# Side-chain replacements in a minibinder against Dtur_1530

The starting design is a 78-residue minibinder that lays its second and third helices against the UPF0102 protein Dtur_1530 from Dictyoglomus turgidum. All structures and binding outcomes here are computed, not measured in a laboratory.

Target sequence: MNNKEIGKLGEDFTVEFLSSRGFIVLERNYKVSFGEIDIIARKGDILIFVEVKTRRNLDFGMPVESVSFEKQNRIKKIAEIYVKNKQLRFKEIRFDIMSIILSPKGEVLNWEYLPNAF

Starting binder: MTEAEEIRALVDALIEALEPILAEARDPQLRRHIRFTIKLYKIPQNFFENGLDELAVQVFQTNRETYEEDLREIAAAA

Modelled complex:
């Protein structure tokens, strides 16, 4: 599988994960001129912005990679644009990370969801 | 029992307990939650079935809090 295929599988898993918990996915791959957010979703008054990190099965037990401070700031700026453009009301914003390890065949071997990751 | 044996027994028991709850559930959101929760438990179960106990334990322990939260929410809604 190429990088686009594993990225899509990871996003698909994350969408199903969130949907099963009552989140409504508002956007996938929301892009602006200087970056993108992988998934935007809400449940009631909670609005979440999710970074999906998908890896091939190279090493189990490796720590979840952090999102760089630069990327964190970029994601927060994109989120501000989104909220303003959609005029969304909410009481809580979260920036979450979903980390996924896939087999060569595209099966999920491990996952870790980090709410309020940054 | 070893930790791996305890976790394997727990994973098997929880899948077995969730399946009839899914069959009786009428609320579509509850059904979706139970179905996906079973799918998540099957990940370590498959590792146990293939003799990969250490990996199964790692997956389960990494996600213990999420697994517990799902069970609490399903029990409350069922």
């Amino acid at each position: 599988m190429n990088n686009k295929e594993i990225g899509k599988l990871g996003e698909d898993f994350t969408v199903e994960f969130l949907s099963s918990r009552g989140f409504i996915v508002l956007e996938r791959n929301y892009k602006v001129s200087f970056g993108e957010i992988d998934i935007i979703a809400r449940k009631g008054d909670i609005l979440i912005f999710v970074e999906v990190k998908t890896r091939r099965n190279l090493d189990f037990g490796m720590p979840v990679e952090s999102v760089s401070f630069e990327k964190q700031n970029r994601i927060k700026k994109i989120a501000e644009i989104y909220v303003k453009n959609k005029q969304l009301r909410f009481k809580e914003i979260r920036f979450d990370i979903m980390s996924i390890i896939l087999s060569p065949k595209g099966e999920v071997l491990n996952w870790e969801y980090l709410p309020n990751a940054f | 029992m070893t930790e791996a044996e305890e976790i394997r027994a727990l994973v098997d028991a929880l899948i077995e307990a969730l399946e009839p709850i899914l069959a009786e559930a009428r609320d579509p959101q509850l059904r979706r939650h139970i179905r996906f929760t079973i799918k998540l438990y099957k990940i370590p179960q498959n590792f146990f079935e293939n003799g990969l106990d250490e990996l199964a334990v790692q997956v389960f322990q990494t996600n213990r809090e999420t697994y517990e939260e799902d069970l609490r929410e399903i029990a409350a809604a069922a």

On binder helix 2, Q29, R32, H33, F36, K39 and L40 follow a target helix bearing F13, E16, F17, S19 and S20, while binder I43 and F47 reach target L109. On helix 3, binder L55 meets target F60, and binder V59, T62, N63, T66 and Y67 line the target strand from N110 to E112. Binder D70 forms a salt bridge with target R21.

## Mutant 1

What is the net effect on binding of Q to F at position 58 with V to E at position 59?

Prediction: A net loss. Binder F58 rests on target F60, which glutamine only grazed. Binder E59 keeps valine's contact with target N110 and adds a hydrogen bond to target W111. Partly burying a charge may cost more than these contacts return, but neither replacement is isolated. The start remains the working design.

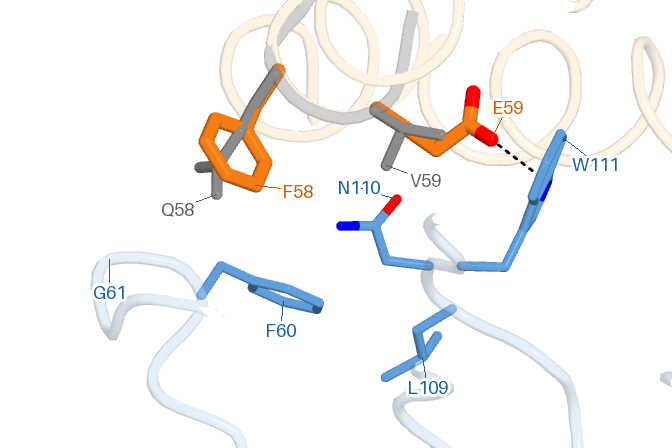
V to E at position 59 and Q to F at position 58, old side chains gray and new ones orange, with target F60, N110 and W111 in blue. Here and below, any dashes link polar atoms that lie close in one sampled model; the text goes by what most predictions agree on, which may be fewer bonds.

## Mutant 2

Is H to D at position 33 likely to hurt the interaction?

Prediction: Yes, badly. Binder H33 lies against target S20, and with aspartate the binder cannot be placed reliably. A short, charged side chain probably substitutes poorly for a ring against this helix.

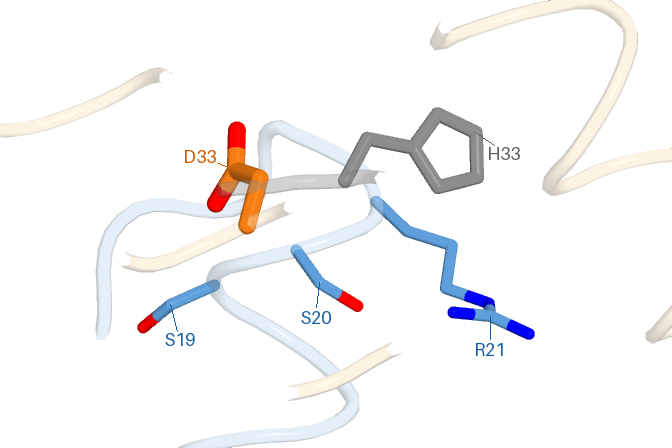
H to D at position 33, near target S19, S20 and R21.

## Mutant 3

With K to R at position 39 and L to V at position 55, would the mutant bind better or worse than the working design?

Prediction: Better, and both replacements enter the working design. Binder R39 keeps lysine's salt bridge to target E16 and also leans on target F13. Binder V55 touches target F60, as leucine did. Arginine's flat end group may suit an aromatic neighbor, though either replacement could supply the gain.

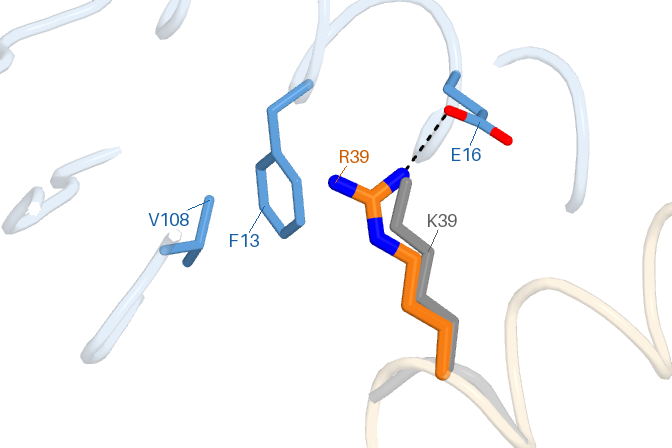
K to R at position 39, with target F13, E16 and V108.

## Mutant 4

What would you expect from L to D at position 40, L to M at position 52 and E to S at position 69?

Prediction: Expect much weaker binding, with no dependable bound arrangement. In the working design, binder L40 nestles among target F13, F17 and W111, binder E69 pairs with target R21, and binder L52 sits in a loop without lasting contact. A carboxylate among aromatic rings is the likeliest problem, although removing the salt bridge may contribute.

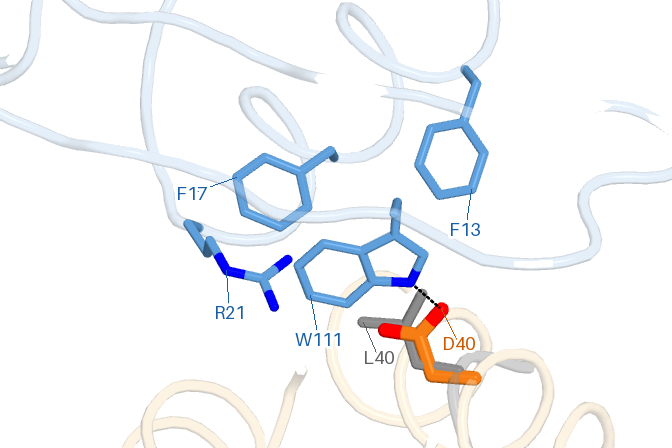
L to D at position 40, with target F13, F17 and W111.

## Mutant 5

How does T to Y at position 66 stack up against the working design?

Prediction: Behind it. Threonine touches target F17, while tyrosine also reaches target W111 and Y113. Binder R32 and I43 gain contacts with target S19 and L109, respectively. However, binder R39 loses its salt bridge to target E16, and binder L40 leaves target F17. The large ring may shift the fit at its neighbors' expense.

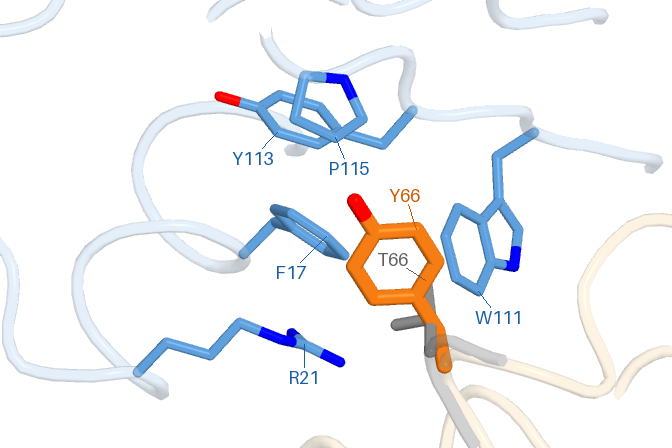
T to Y at position 66, with target F17, W111 and Y113.

## Mutant 6

What is the net effect of F to Y at position 36 with D to Q at position 70?

Prediction: A large loss, and the binder's placement becomes uncertain. Binder F36 fits among target F13, E16, F17 and S20, where an added hydroxyl may lack room or a partner. Neutral glutamine also cannot keep binder D70's salt bridge to target R21. Either could explain the loss.

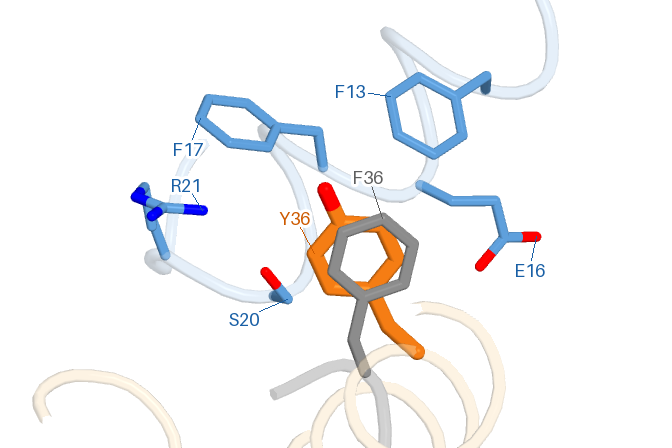
F to Y at position 36, with target F13, E16, F17 and S20.

## Mutant 7

Are H to E at position 33, Q to R at position 58 and E to R at position 65 likely to hurt the interaction?

Prediction: Yes, severely. Binder E33 only skims target S20, where histidine sat closely, and binder L40 loses target F17. Position 58 stays marginal and position 65 stays out of steady contact. Together with mutant 2, this suggests that position 33 tolerates acids poorly.

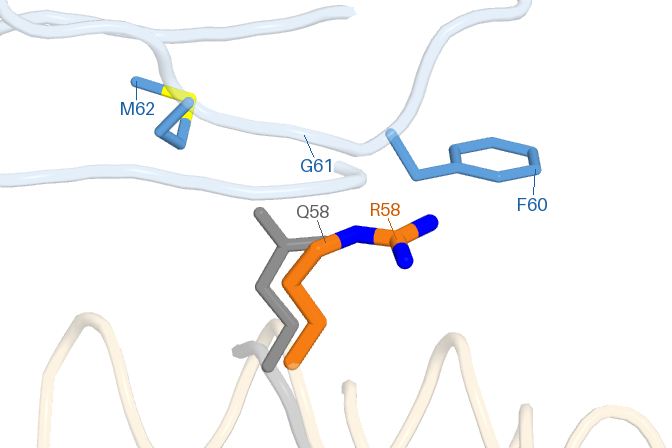
Q to R at position 58, near target F60, G61 and M62.

## Mutant 8

Would the mutant with T to R at position 62 bind the target better or worse than the working design?

Prediction: Worse. Arginine keeps threonine's contact with target E112, adds a salt bridge to it, and hydrogen bonds to the backbone of target M62. Binder I43 also gains target L109. These seemingly favorable contacts do not explain the decline.

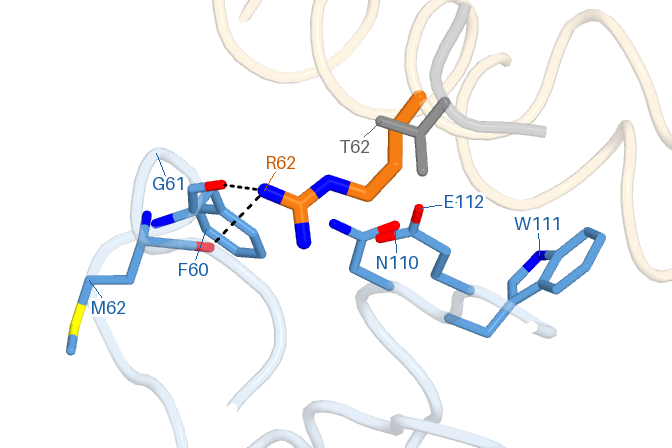
T to R at position 62, with target M62, W111 and E112.

## Mutant 9

What would you expect from Q to F at position 58 with E to D at position 69?

Prediction: Expect weaker binding. Binder F58 settles on target F60 and G61, which glutamine hardly reached, but binder F47 loses target F60. The shorter acid at position 69 gives up the salt bridge to target R21. These losses may outweigh the gains, which include binder R32 on target S19 and binder I43 on target L109.

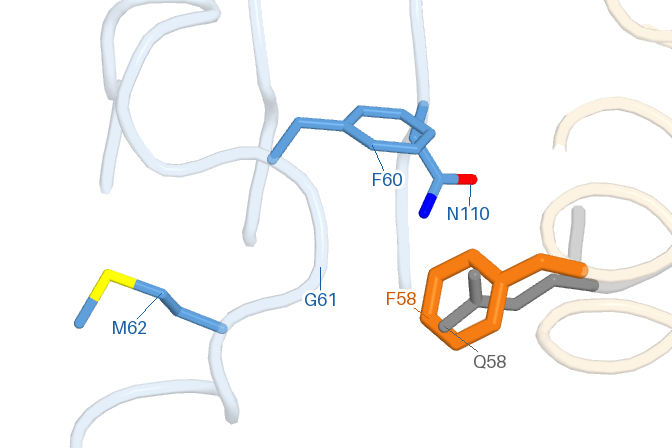
Q to F at position 58, near target F60, G61 and M62.

## Mutant 10

How does a mutant with F to N at position 47, Q to R at position 58 and N to Y at position 63 stack up?

Prediction: Far behind the working design, with no trustworthy complex to inspect. Binder F47 had covered target F60 and L109, and binder N63 had hydrogen bonded to the backbone of target W111, while binder Q58 was peripheral. Bulky tyrosine probably cannot reproduce that bond, but its share of the loss is unknown.

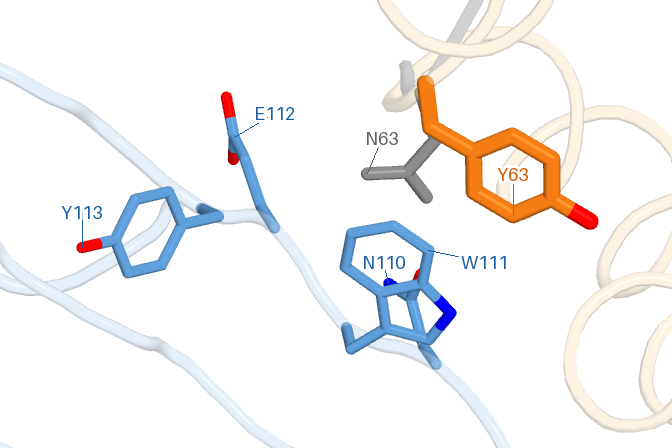
N to Y at position 63, with target N110, W111, E112 and Y113.

## Mutant 11

What is the net effect of I to L at position 43 with V to L at position 59?

Prediction: A large loss. The leucines keep the old contacts with target V108 and N110, respectively, while binder F47 loses target F60. That hardly explains so steep a drop. Both original side chains branch next to the backbone, so their shape may matter.

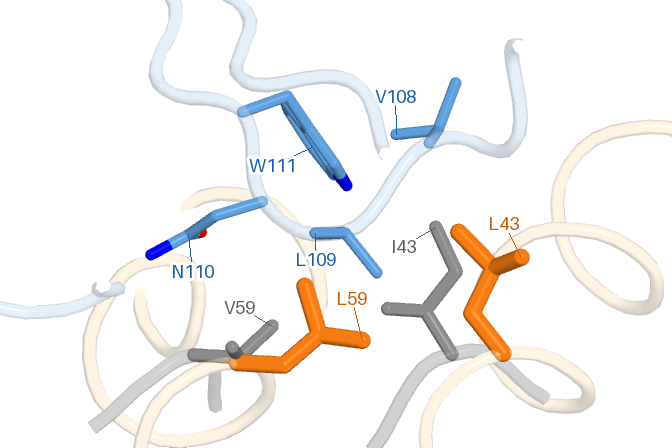
I to L at position 43 and V to L at position 59, with target V108, L109 and N110.

## Mutant 12

Are F to V at position 36 and D to N at position 70 likely to hurt the interaction?

Prediction: Yes, greatly, and no reliable binding geometry emerges. Valine is probably too small to fill binder F36's place by target F13 and F17, and asparagine lacks the charge that pairs with target R21. As in mutant 6, the two effects cannot be separated.

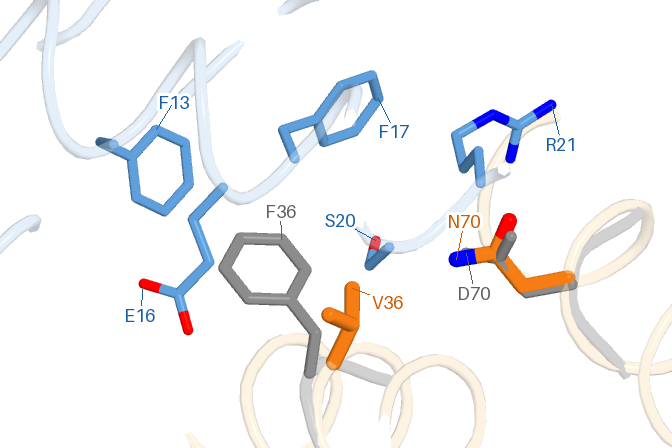
F to V at position 36 and D to N at position 70, laid onto the working design's pose beside target F13, F17 and R21.

## Mutant 13

With F to H at position 47, Q to R at position 58 and T to Y at position 66, would the mutant bind better or worse than the working design?

Prediction: Better, so all three join the working design. Binder H47 gives up target F60 but stays on target L109 and hydrogen bonds to its backbone. Binder R58 remains marginal. Binder Y66 extends from target F17 to target R21, W111 and Y113. Binder I43 gains target L109, while binder L40 loses target F17.

Since the tyrosine alone is unfavorable in mutant 5, the gain seems to need position 47 or 58, plausibly through histidine's hydrogen bond.

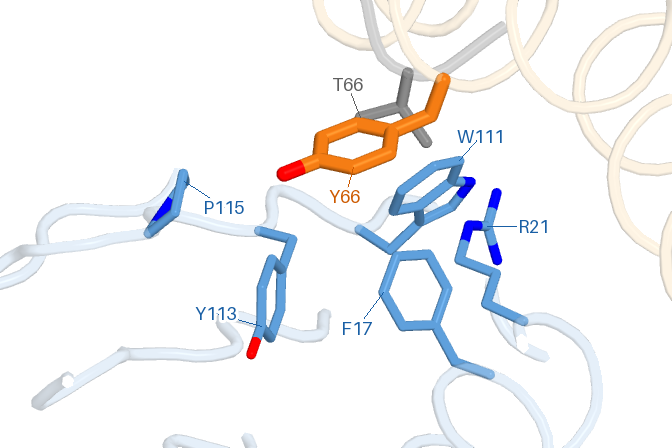
T to Y at position 66, with target F17, R21, W111 and Y113.

## Mutant 14

What would you expect from Y to I at position 66?

Prediction: Expect stronger binding, and the working design takes this replacement. Isoleucine releases target R21 and Y113 but keeps target F17 and W111, and binder L40 returns to target F17. That contact disappears both times tyrosine is introduced, suggesting that a medium hydrophobic side chain fills this space without crowding its neighbors.

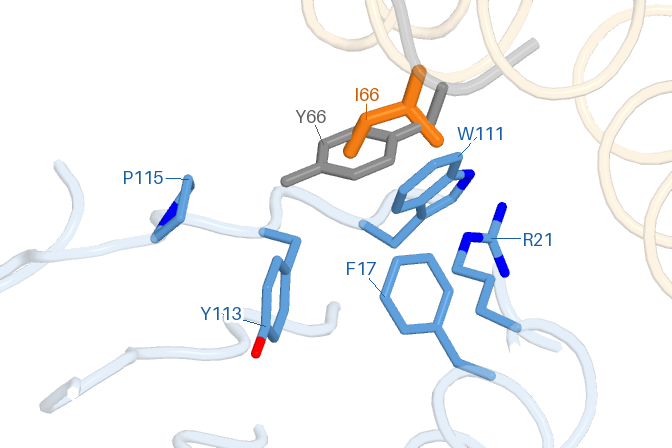
Y to I at position 66, with target F17, R21, W111 and Y113.

## Mutant 15

How does R to F at position 39 stack up against the working design?

Prediction: Roughly level, so arginine stays. By now binder R39 rests on target F13 without its earlier salt bridge, and phenylalanine makes the same contact. A broad surface may matter more here than charge.

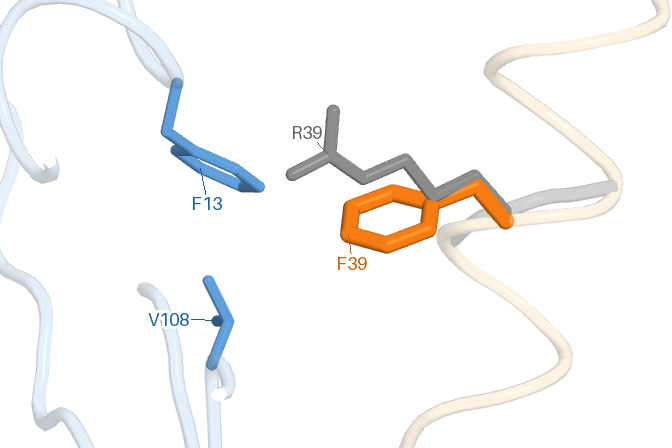
R to F at position 39, with target F13 and V108.

## Mutant 16

What is the net effect of R to G at position 39 with D to L at position 70?

Prediction: A large loss. Glycine abandons target F13 and may loosen the binder helix. Leucine touches target R21 but cannot pair with its charge, and binder I43 loses target L109. Binder H33 now touches target R21 and binder E73 forms a salt bridge with it, apparently without making up the difference.

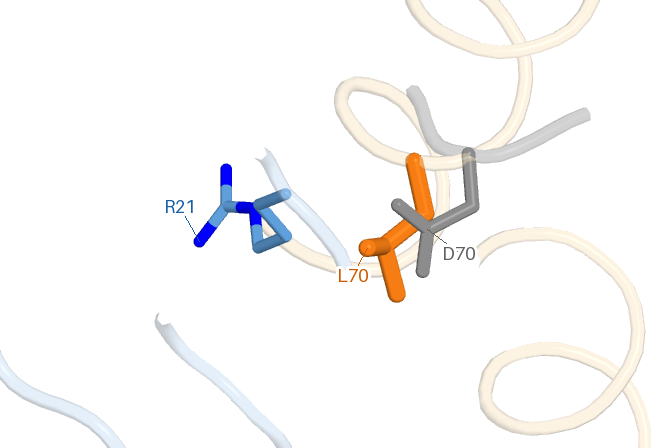
D to L at position 70, beside target R21.

## Mutant 17

Is I to E at position 43 likely to hurt the interaction?

Prediction: Yes, sharply. Glutamate keeps isoleucine's contact with target V108 but loses target L109, and binder L40 slips off target F17. This nonpolar patch probably offers a carboxylate little in exchange for the water it sheds.

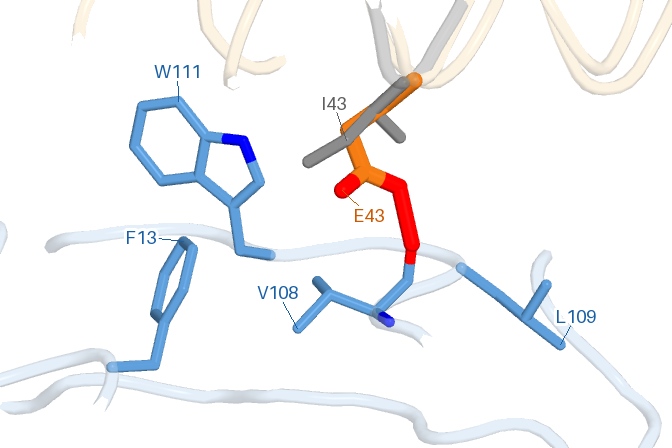
I to E at position 43, with target F13, V108, L109 and W111.

## What this target wants from a binder

The best design overall is mutant 14, predicted to bind far better than the start, with a confidently modelled interface. It carries K to R at position 39, F to H at position 47, L to V at position 55, Q to R at position 58 and T to I at position 66.

Final binder: MTEAEEIRALVDALIEALEPILAEARDPQLRRHIRFTIRLYKIPQNHFENGLDEVAVRVFQTNREIYEEDLREIAAAA

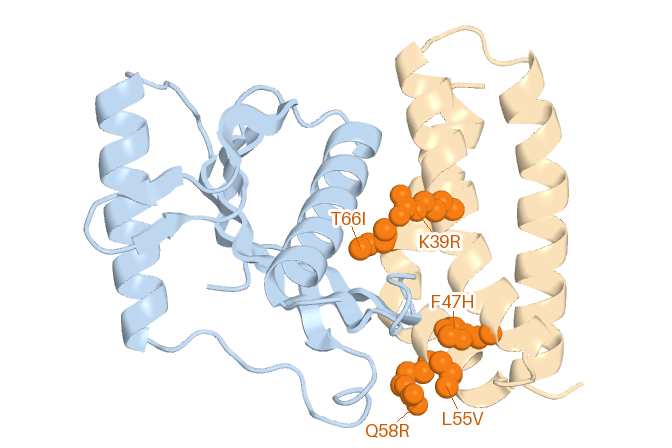
The final complex, with the target pale blue, the binder pale orange and side chains that differ from the start as orange spheres.

The predictions favor a closely fitted hydrophobic center: binder F36, L40 and I66 over the aromatic patch of target F13, F17 and W111, with binder I43 on target V108 and L109. Binder position 39 accepts arginine or phenylalanine against target F13.

Around that center, the favored design uses binder Q29, H47 and N63 to hydrogen bond to the target backbone. It keeps binder H33 on target S20, compact binder V59 and T62 along the strand, and an acid at position 70 facing target R21.

Single replacements argue against aspartate at binder position 33, glutamate at 43 and arginine at 62, and favor isoleucine over tyrosine at 66. Combined replacements warn, less directly, against altering binder F36, N63 or D70, or placing an acid at 40, glycine at 39, phenylalanine at 58 or leucines at 43 and 59. Extra contacts alone do not assure better predicted binding, so each new side chain is best judged by how the whole interface fits around it.